# Side-chain swaps in a nanobody against an Enterococcus transposase

The target is the transposase IS111A/IS1328/IS1533 N-terminal domain-containing protein from Enterococcus.

Target sequence: MTFIFAFDVSKGKSYKVLYHNQQCLTEGKVCHNQEEFRQLLEEITVLPETPEIIFEATGVSSRPLEKFCQNNRLAYCLLNFLERDILALSYHLKLNKRREQNQPLHYLYKRAVLL

Starting nanobody, numbered sequentially rather than by an antibody scheme: QVQLQESGGGLVMTGGSLRLSCAVSGRTSSIYIMAWFRQAPGKEREFVSGMFLSVDIPYSADSVKDRFTISRDKTKNTVYLQMNSLKPEDTAVYYCAANVNRNGITGIGEKYFDYWGQGTQVTVSS

In silico complex, binder last:
Amino acid sequence: MTFIFAFDVSKGKSYKVLYHNQQCLTEGKVCHNQEEFRQLLEEITVLPETPEIIFEATGVSSRPLEKFCQNNRLAYCLLNFLERDILALSYHLKLNKRREQNQPLHYLYKRAVLL
Amino acid sequence: QVQLQESGGGLVMTGGSLRLSCAVSGRTSSIYIMAWFRQAPGKEREFVSGMFLSVDIPYSADSVKDRFTISRDKTKNTVYLQMNSLKPEDTAVYYCAANVNRNGITGIGEKYFDYWGQGTQVTVSS
């Protein structure tokens, strides 16, 4: 019963997905620039609850999003590569229900729920 | 295609209440988000309140979240905005909007809404 904002970080941009429970509510790109981060903060503040934020630690590419969270005092969870691979393998072994598991960034959502 | 028609606007005294209605027709099953926007004279159109239809969860701008409530009646295909404790600064044309494209940013930017009503005037007097 919580909001989860998952981010797939690339150089200069991210793909973001908003979940509430197991429902993907919205998804889209966000460029790592001042105006789009300002809009992202507004998208977070209009929600009835502050979302849990989760993304992979990708080094230089993830630093802008991490700094965004720190500057706005937003809690976030970073996954390292090993945790991602373990979760992805476990997720695939359960994916005999493939239709339910085609949701974007679902492995990040599952990790956030288990915390 | 989706058609939206607002109603319920009018003149009300400061502190009063109004309920706006948005009748929704056409391909209503394609709608992910319904929202209300408003535009005061000389200002840009701004987000007021929205609802994620798959989960019936509302979200709102900070300026109105204690006073305005979005809701819907699925049997009538109608979305409502209950406006309480109205202030002169709430005076605006209010628009109903629908998002049918889940690939947008979380539903507060007007450019992410595909269908719009014609608007209904709300005037709050002193």

Every structure and every effect on binding here is a computer prediction, not a measurement.

## Phenylalanine in place of Ile57, serine in place of Thr106

If these swaps enter the binder, predicted binding weakens sharply. Originally, Ile57 in CDR2 rests against the target's Phe3 and His20, and Thr106 in CDR3 against its Glu43. The variant cannot be placed reliably on the target, so contacts cannot tell us which swap is responsible. Neither is kept.

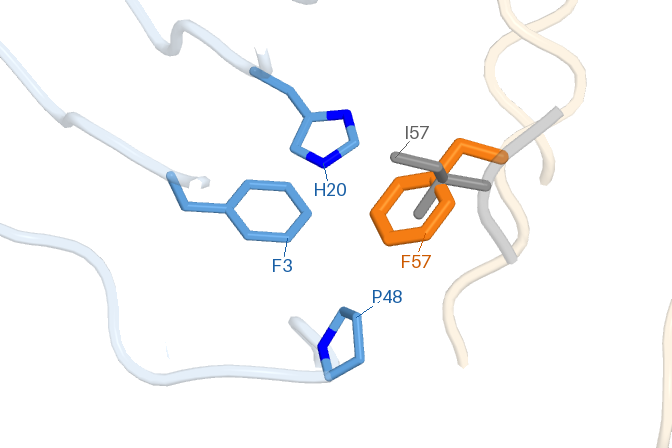
Phenylalanine in place of Ile57 near target Phe3, His20 and Pro48, with the old side chain gray, the new one orange and target residues blue. Dashes in these pictures mark polar contacts in a single prediction; some don't hold up in repeat predictions, and the text doesn't count them.

## Leucine in place of Ile57, valine in place of Ile105

In this variant, modelled recognition of the target is poorer. Leu57 still meets target Phe3 and His20, but the shorter Val105 only grazes target Lys16 and Glu43, where isoleucine fits snugly. The binder's Phe52 and Val55 also lose contacts, so looser packing may explain the drop. The starting design stays.

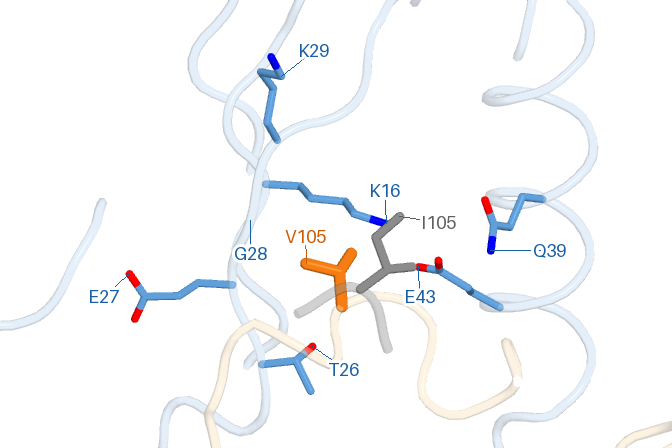
Valine in place of Ile105, with target Lys16, Thr26, Glu27 and Glu43.

## Glutamine in place of Ile33, valine in place of Thr106

The short version for this pair: likely worse binding, so neither swap stays. Binder position 33 still brushes target Thr26, and 106 still leans on target Glu43, leaving the loss unexplained by contacts.

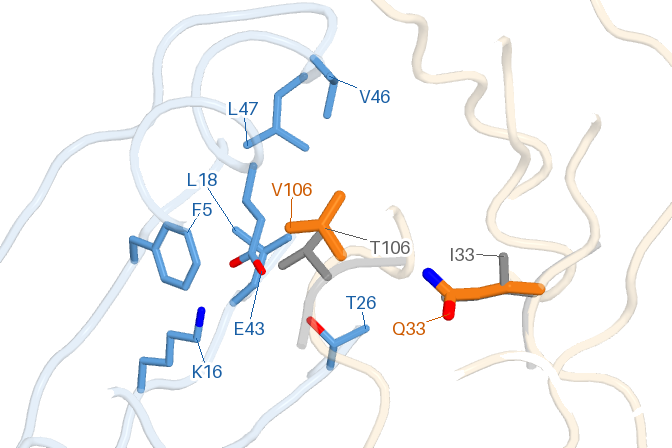
Valine in place of Thr106 and glutamine in place of Ile33, with target Lys16, Thr26 and Glu43.

## Histidine in place of Val55, asparagine in place of Gly104

For this variant, predicted affinity falls far below the starting design's. His55 keeps valine's contact with target Gln23 but loses Leu25, and Asn104 gives up glycine's backbone hydrogen bond to target Glu27. The binder shifts, shedding contacts with target Cys24 and Leu47. The larger side chains may fit this strand poorly, and both are dropped.

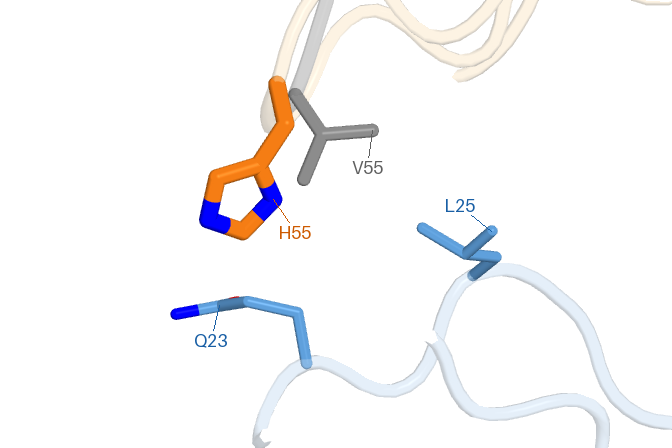
Histidine in place of Val55, with target Gln23 and Leu25.

## Tyrosine in place of Arg102, isoleucine in place of Thr106

This variant is expected to be a worse binder than the starting design, which stays. Tyr102 hydrogen-bonds to the backbone of target Glu27 but lacks arginine's salt bridge to that residue and its packing against target Cys24 and Leu25. Ile106 keeps target Glu43 and adds Leu18. Elsewhere, hydrogen bonds appear while the binder's Phe52, Val55 and Ile108 lose packing, apparently a poor trade.

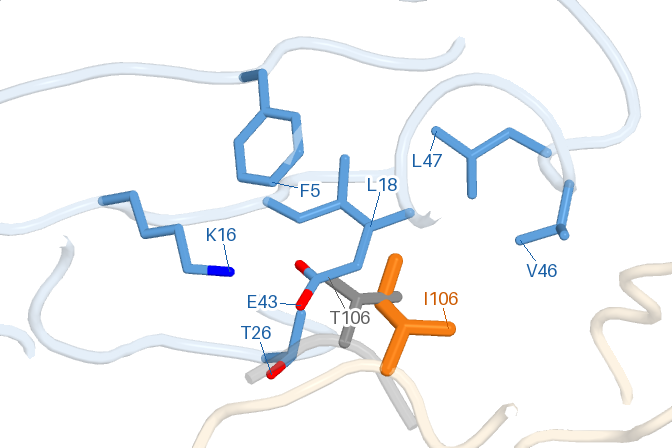
Isoleucine in place of Thr106, with target Lys16, Leu18 and Glu43.

## Serine in place of Thr106

If this swap is made alone, predicted binding improves, giving a new best design so far. Serine sits against target Glu43 just as threonine does, and the binder's Asn103 gains contact with target Glu27. Shedding a methyl group while keeping the hydroxyl may help the loop settle. The result also points to Phe57 as the likely problem in the first variant.

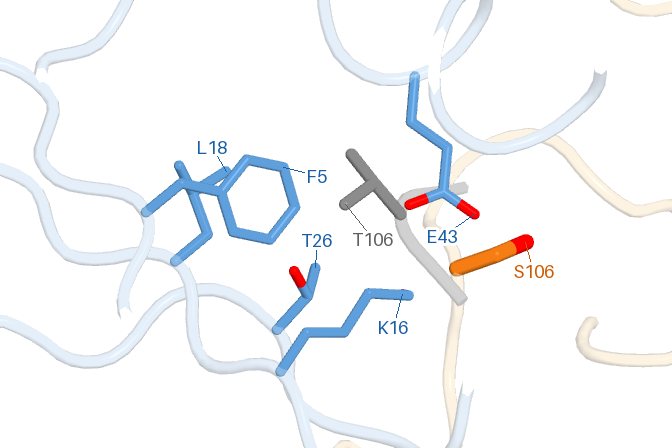
Serine in place of Thr106, with target Lys16, Thr26 and Glu43.

## Serine in place of Gly104, glycine in place of Ile108

In this variant, computed recognition is poorer than in the best design so far. Ser104 trades the backbone bond with target Glu27 for a hydrogen bond to target Glu43. Ile108 covers Glu42, Glu43 and Val46 on a target helix, whereas glycine, with no side chain, hardly reaches Glu42. Either loss could matter, and neither swap is kept.

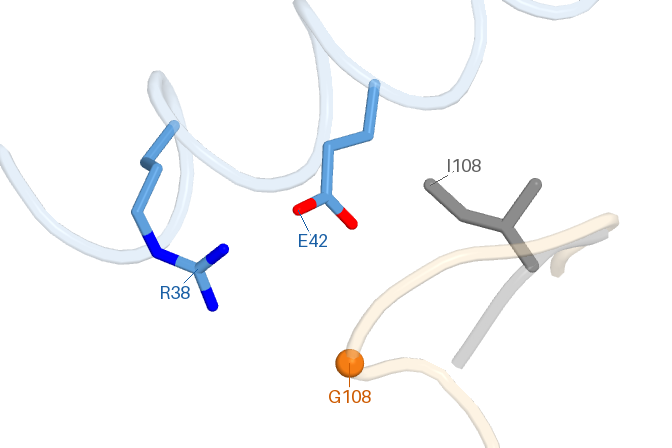
Glycine in place of Ile108 near target Arg38 and Glu42, with the old binder laid onto the new pose.

## Lysine in place of Arg102

The short version for this swap: likely no change. Lysine keeps the positive charge and the hydrogen bond to the backbone of target Cys24. It loses packing against target Cys24 and Leu25 but gains a backbone bond with Glu27, perhaps an even exchange. The best design so far retains arginine.

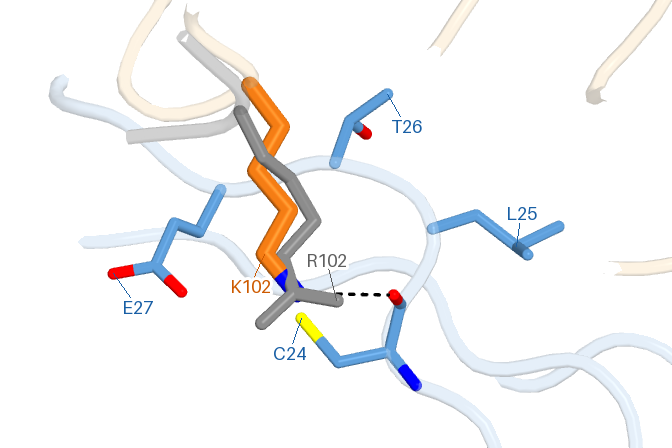
Lysine in place of Arg102, with target Cys24 through Glu27.

## Glutamate in place of Asn103, serine in place of Ile105

For this variant, predicted affinity rises, and both swaps join Ser106 in the best design so far. Asn103 lies against target Glu27, while Glu103 only skims it and target Tyr15. Ser105 loses isoleucine's contact with target Thr26 but preserves the backbone bond to Glu27. These lighter contacts do not explain the gain, though they suggest that position 105 can do without hydrophobic bulk.

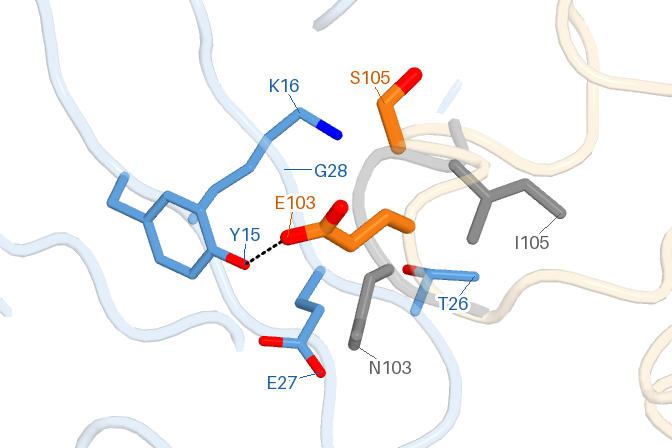
Serine in place of Ile105 and glutamate in place of Asn103, with target Tyr15, Thr26 and Glu27.

## Asparagine in place of Tyr32, lysine in place of Arg102

Against the target, this variant is modelled as a better binder than the best design so far, and both swaps carry forward. Neither residue at binder position 32 makes a lasting target contact. Arg102 lies along target Cys24 to Thr26 and forms a salt bridge with Glu27, while Lys102 touches just Cys24, hydrogen-bonding to its backbone. Lysine alone was neutral earlier, which hints at a role for Asn32 or the altered loop, but the contacts offer no clear reason.

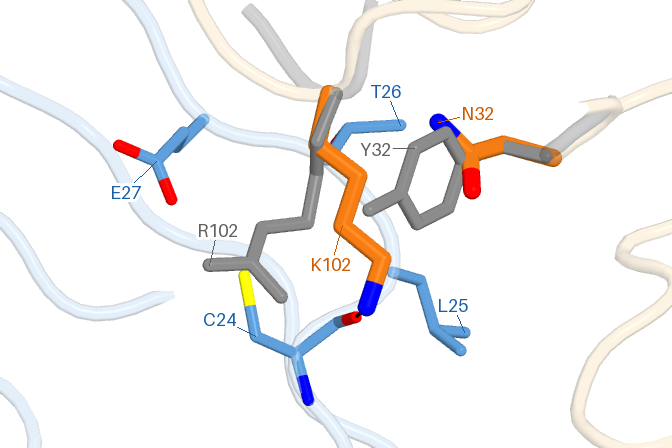
Lysine in place of Arg102 and asparagine in place of Tyr32, with target Cys24 through Glu27.

## Methionine in place of Pro58, glutamine in place of Tyr59

If this pair is introduced, binding is predicted to weaken. Met58, like proline, makes only glancing contact around target Pro48, and Gln59 takes over tyrosine's contact with target Val46. Despite gains elsewhere, the binder's Lys65 loses its hydrogen bond to the backbone of target Thr45. An aromatic ring may cover that hydrophobic valine better than an amide does, though either swap could be responsible. Both are dropped.

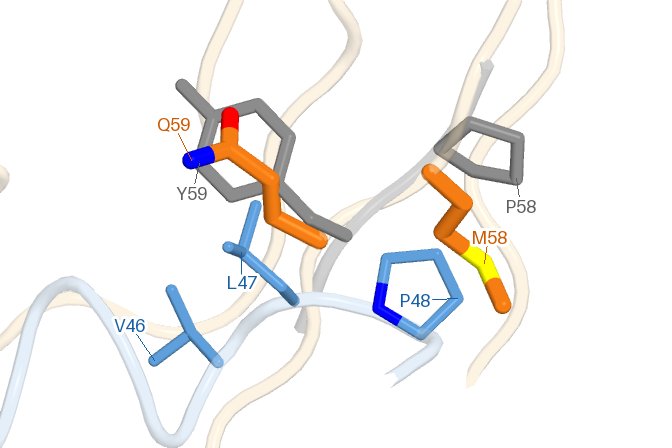
Glutamine in place of Tyr59 and methionine in place of Pro58, with target Val46, Leu47 and Pro48.

## Arginine in place of Lys102, valine in place of Ile108

In this variant, predicted recognition is intact but no better, so the best design so far stands. Arg102 keeps lysine's hold on target Cys24 and adds Leu25. Val108 covers target Glu42, Glu43 and Val46 as isoleucine does, suggesting that a smaller branched side chain is enough for this helix.

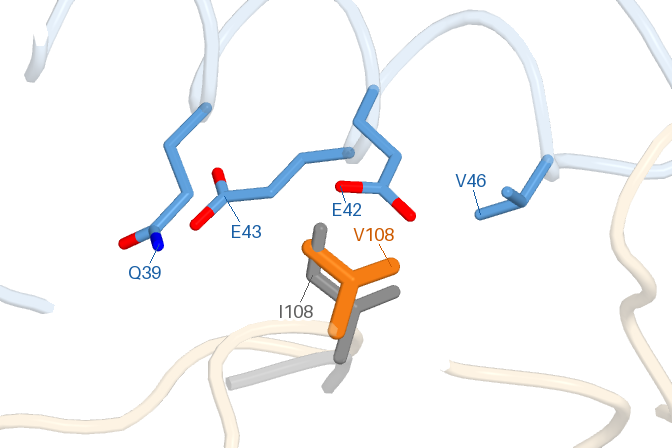
Valine in place of Ile108, with target Gln39, Glu42, Glu43 and Val46.

## Glutamine in place of Glu103, histidine in place of Ser106

The short version for these swaps: likely worse binding, and neither stays. Both turn faint contacts into close ones: Gln103 presses against target Glu27, and His106 hydrogen-bonds to target Lys16 and Glu43. The added contacts do not account for the decline, though burying a bulky ring among charged groups may carry a cost.

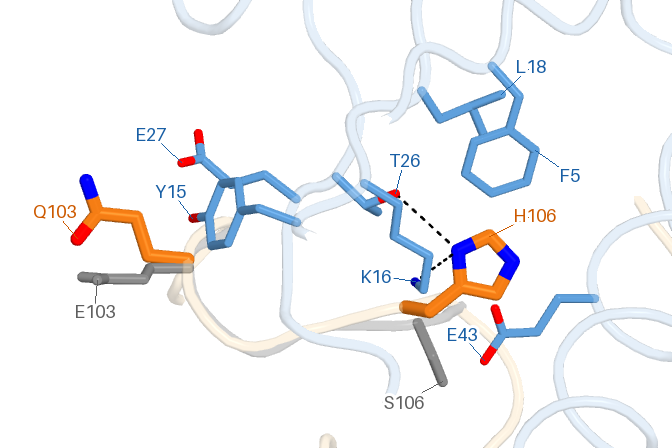
Histidine in place of Ser106 and glutamine in place of Glu103, with target Lys16, Glu27 and Glu43.

## Threonine in place of Gly104, asparagine in place of Ser105

For this variant, computed affinity stays about level, leaving the best design so far unchanged. Thr104 retains the backbone bond to target Glu27 and adds contact with Thr26, so glycine seems dispensable here. Asn105 exchanges its bond to target Glu27 for bonds to Lys16 and the backbone of Lys29. Lost interactions with target Leu18 and Cys24 may offset those gains.

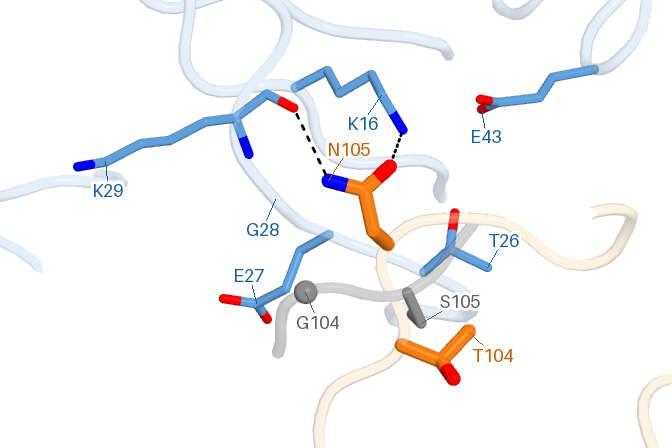
Asparagine in place of Ser105 and threonine in place of Gly104, with target Lys16, Thr26, Glu27 and Lys29.

## Lysine in place of Tyr59

This variant is predicted to be a far worse binder than the best design so far and is set aside. Tyr59 rests on target Val46, but with lysine there, no dependable binding arrangement emerges. This lone swap pins the loss on position 59, where a flexible, charged chain is probably a poor substitute for a ring against a hydrophobic surface.

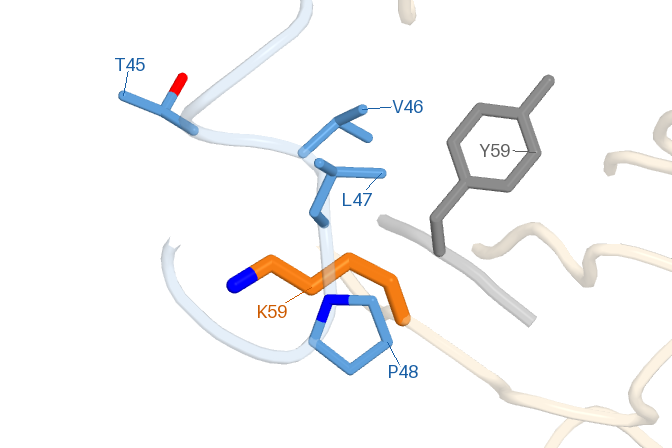
Lysine in place of Tyr59, with target Thr45 through Pro48.

## Lysine in place of Tyr59, threonine in place of Ser106

If these swaps are made together, expected binding drops steeply, and neither is kept. Beforehand, Tyr59 covers target Val46 and Ser106 brushes target Lys16, Thr26 and Glu43. The variant's placement is too uncertain to read new contacts. Lys59 alone produces a large loss, so threonine's share is unknown.

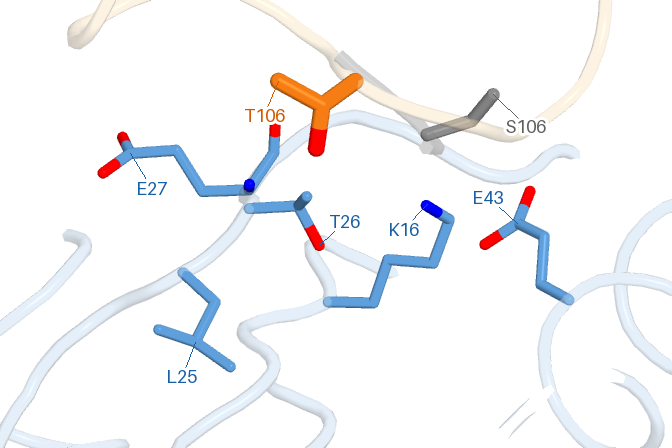
Threonine in place of Ser106 near target Lys16, Thr26 and Glu43, with the variant laid onto the earlier design's pose.

## The final design

The best design overall carries Asn32, Lys102, Glu103, Ser105 and Ser106. It has a confidently modelled interface and is predicted to bind far better than the starting nanobody.

Final sequence: QVQLQESGGGLVMTGGSLRLSCAVSGRTSSINIMAWFRQAPGKEREFVSGMFLSVDIPYSADSVKDRFTISRDKTKNTVYLQMNSLKPEDTAVYYCAANVNKEGSSGIGEKYFDYWGQGTQVTVSS

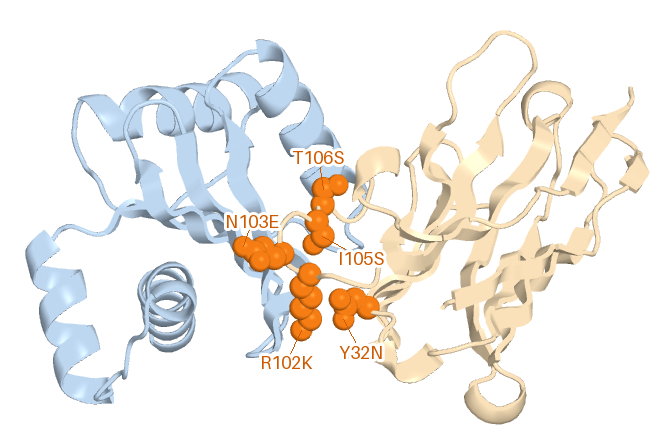
The final complex, with the target pale blue, the binder pale orange and side chains that differ from the start as orange spheres.

## What this target wants from a binder

The predictions favor broad hydrophobic coverage. The binder's Phe47, Tyr59 and Ile108 gather around target Val46, with binder Ser60 and Lys65 hydrogen-bonding to the backbone there. Binder Phe52 and Val55 share target Leu25, while Ile57 meets target Phe3, His20 and Pro48. Tyrosine looks best at 59 and isoleucine at 57, and either isoleucine or valine serves at 108.

In CDR3, they favor backbone hydrogen bonds from positions 104 and 105 to target Glu27, lysine or arginine at 102 beside target Cys24, and a small, polar serine at 106. Glu103 with Ser105, and Asn32 with Lys102, help as pairs.

The clearest thing to avoid in the binder is lysine at 59. Paired swaps also cast doubt on phenylalanine at 57, histidine at 55, glycine at 108, larger residues at 106 and changes that break the backbone bond at 104. Extra hydrogen bonds alone are no promise of better predicted binding.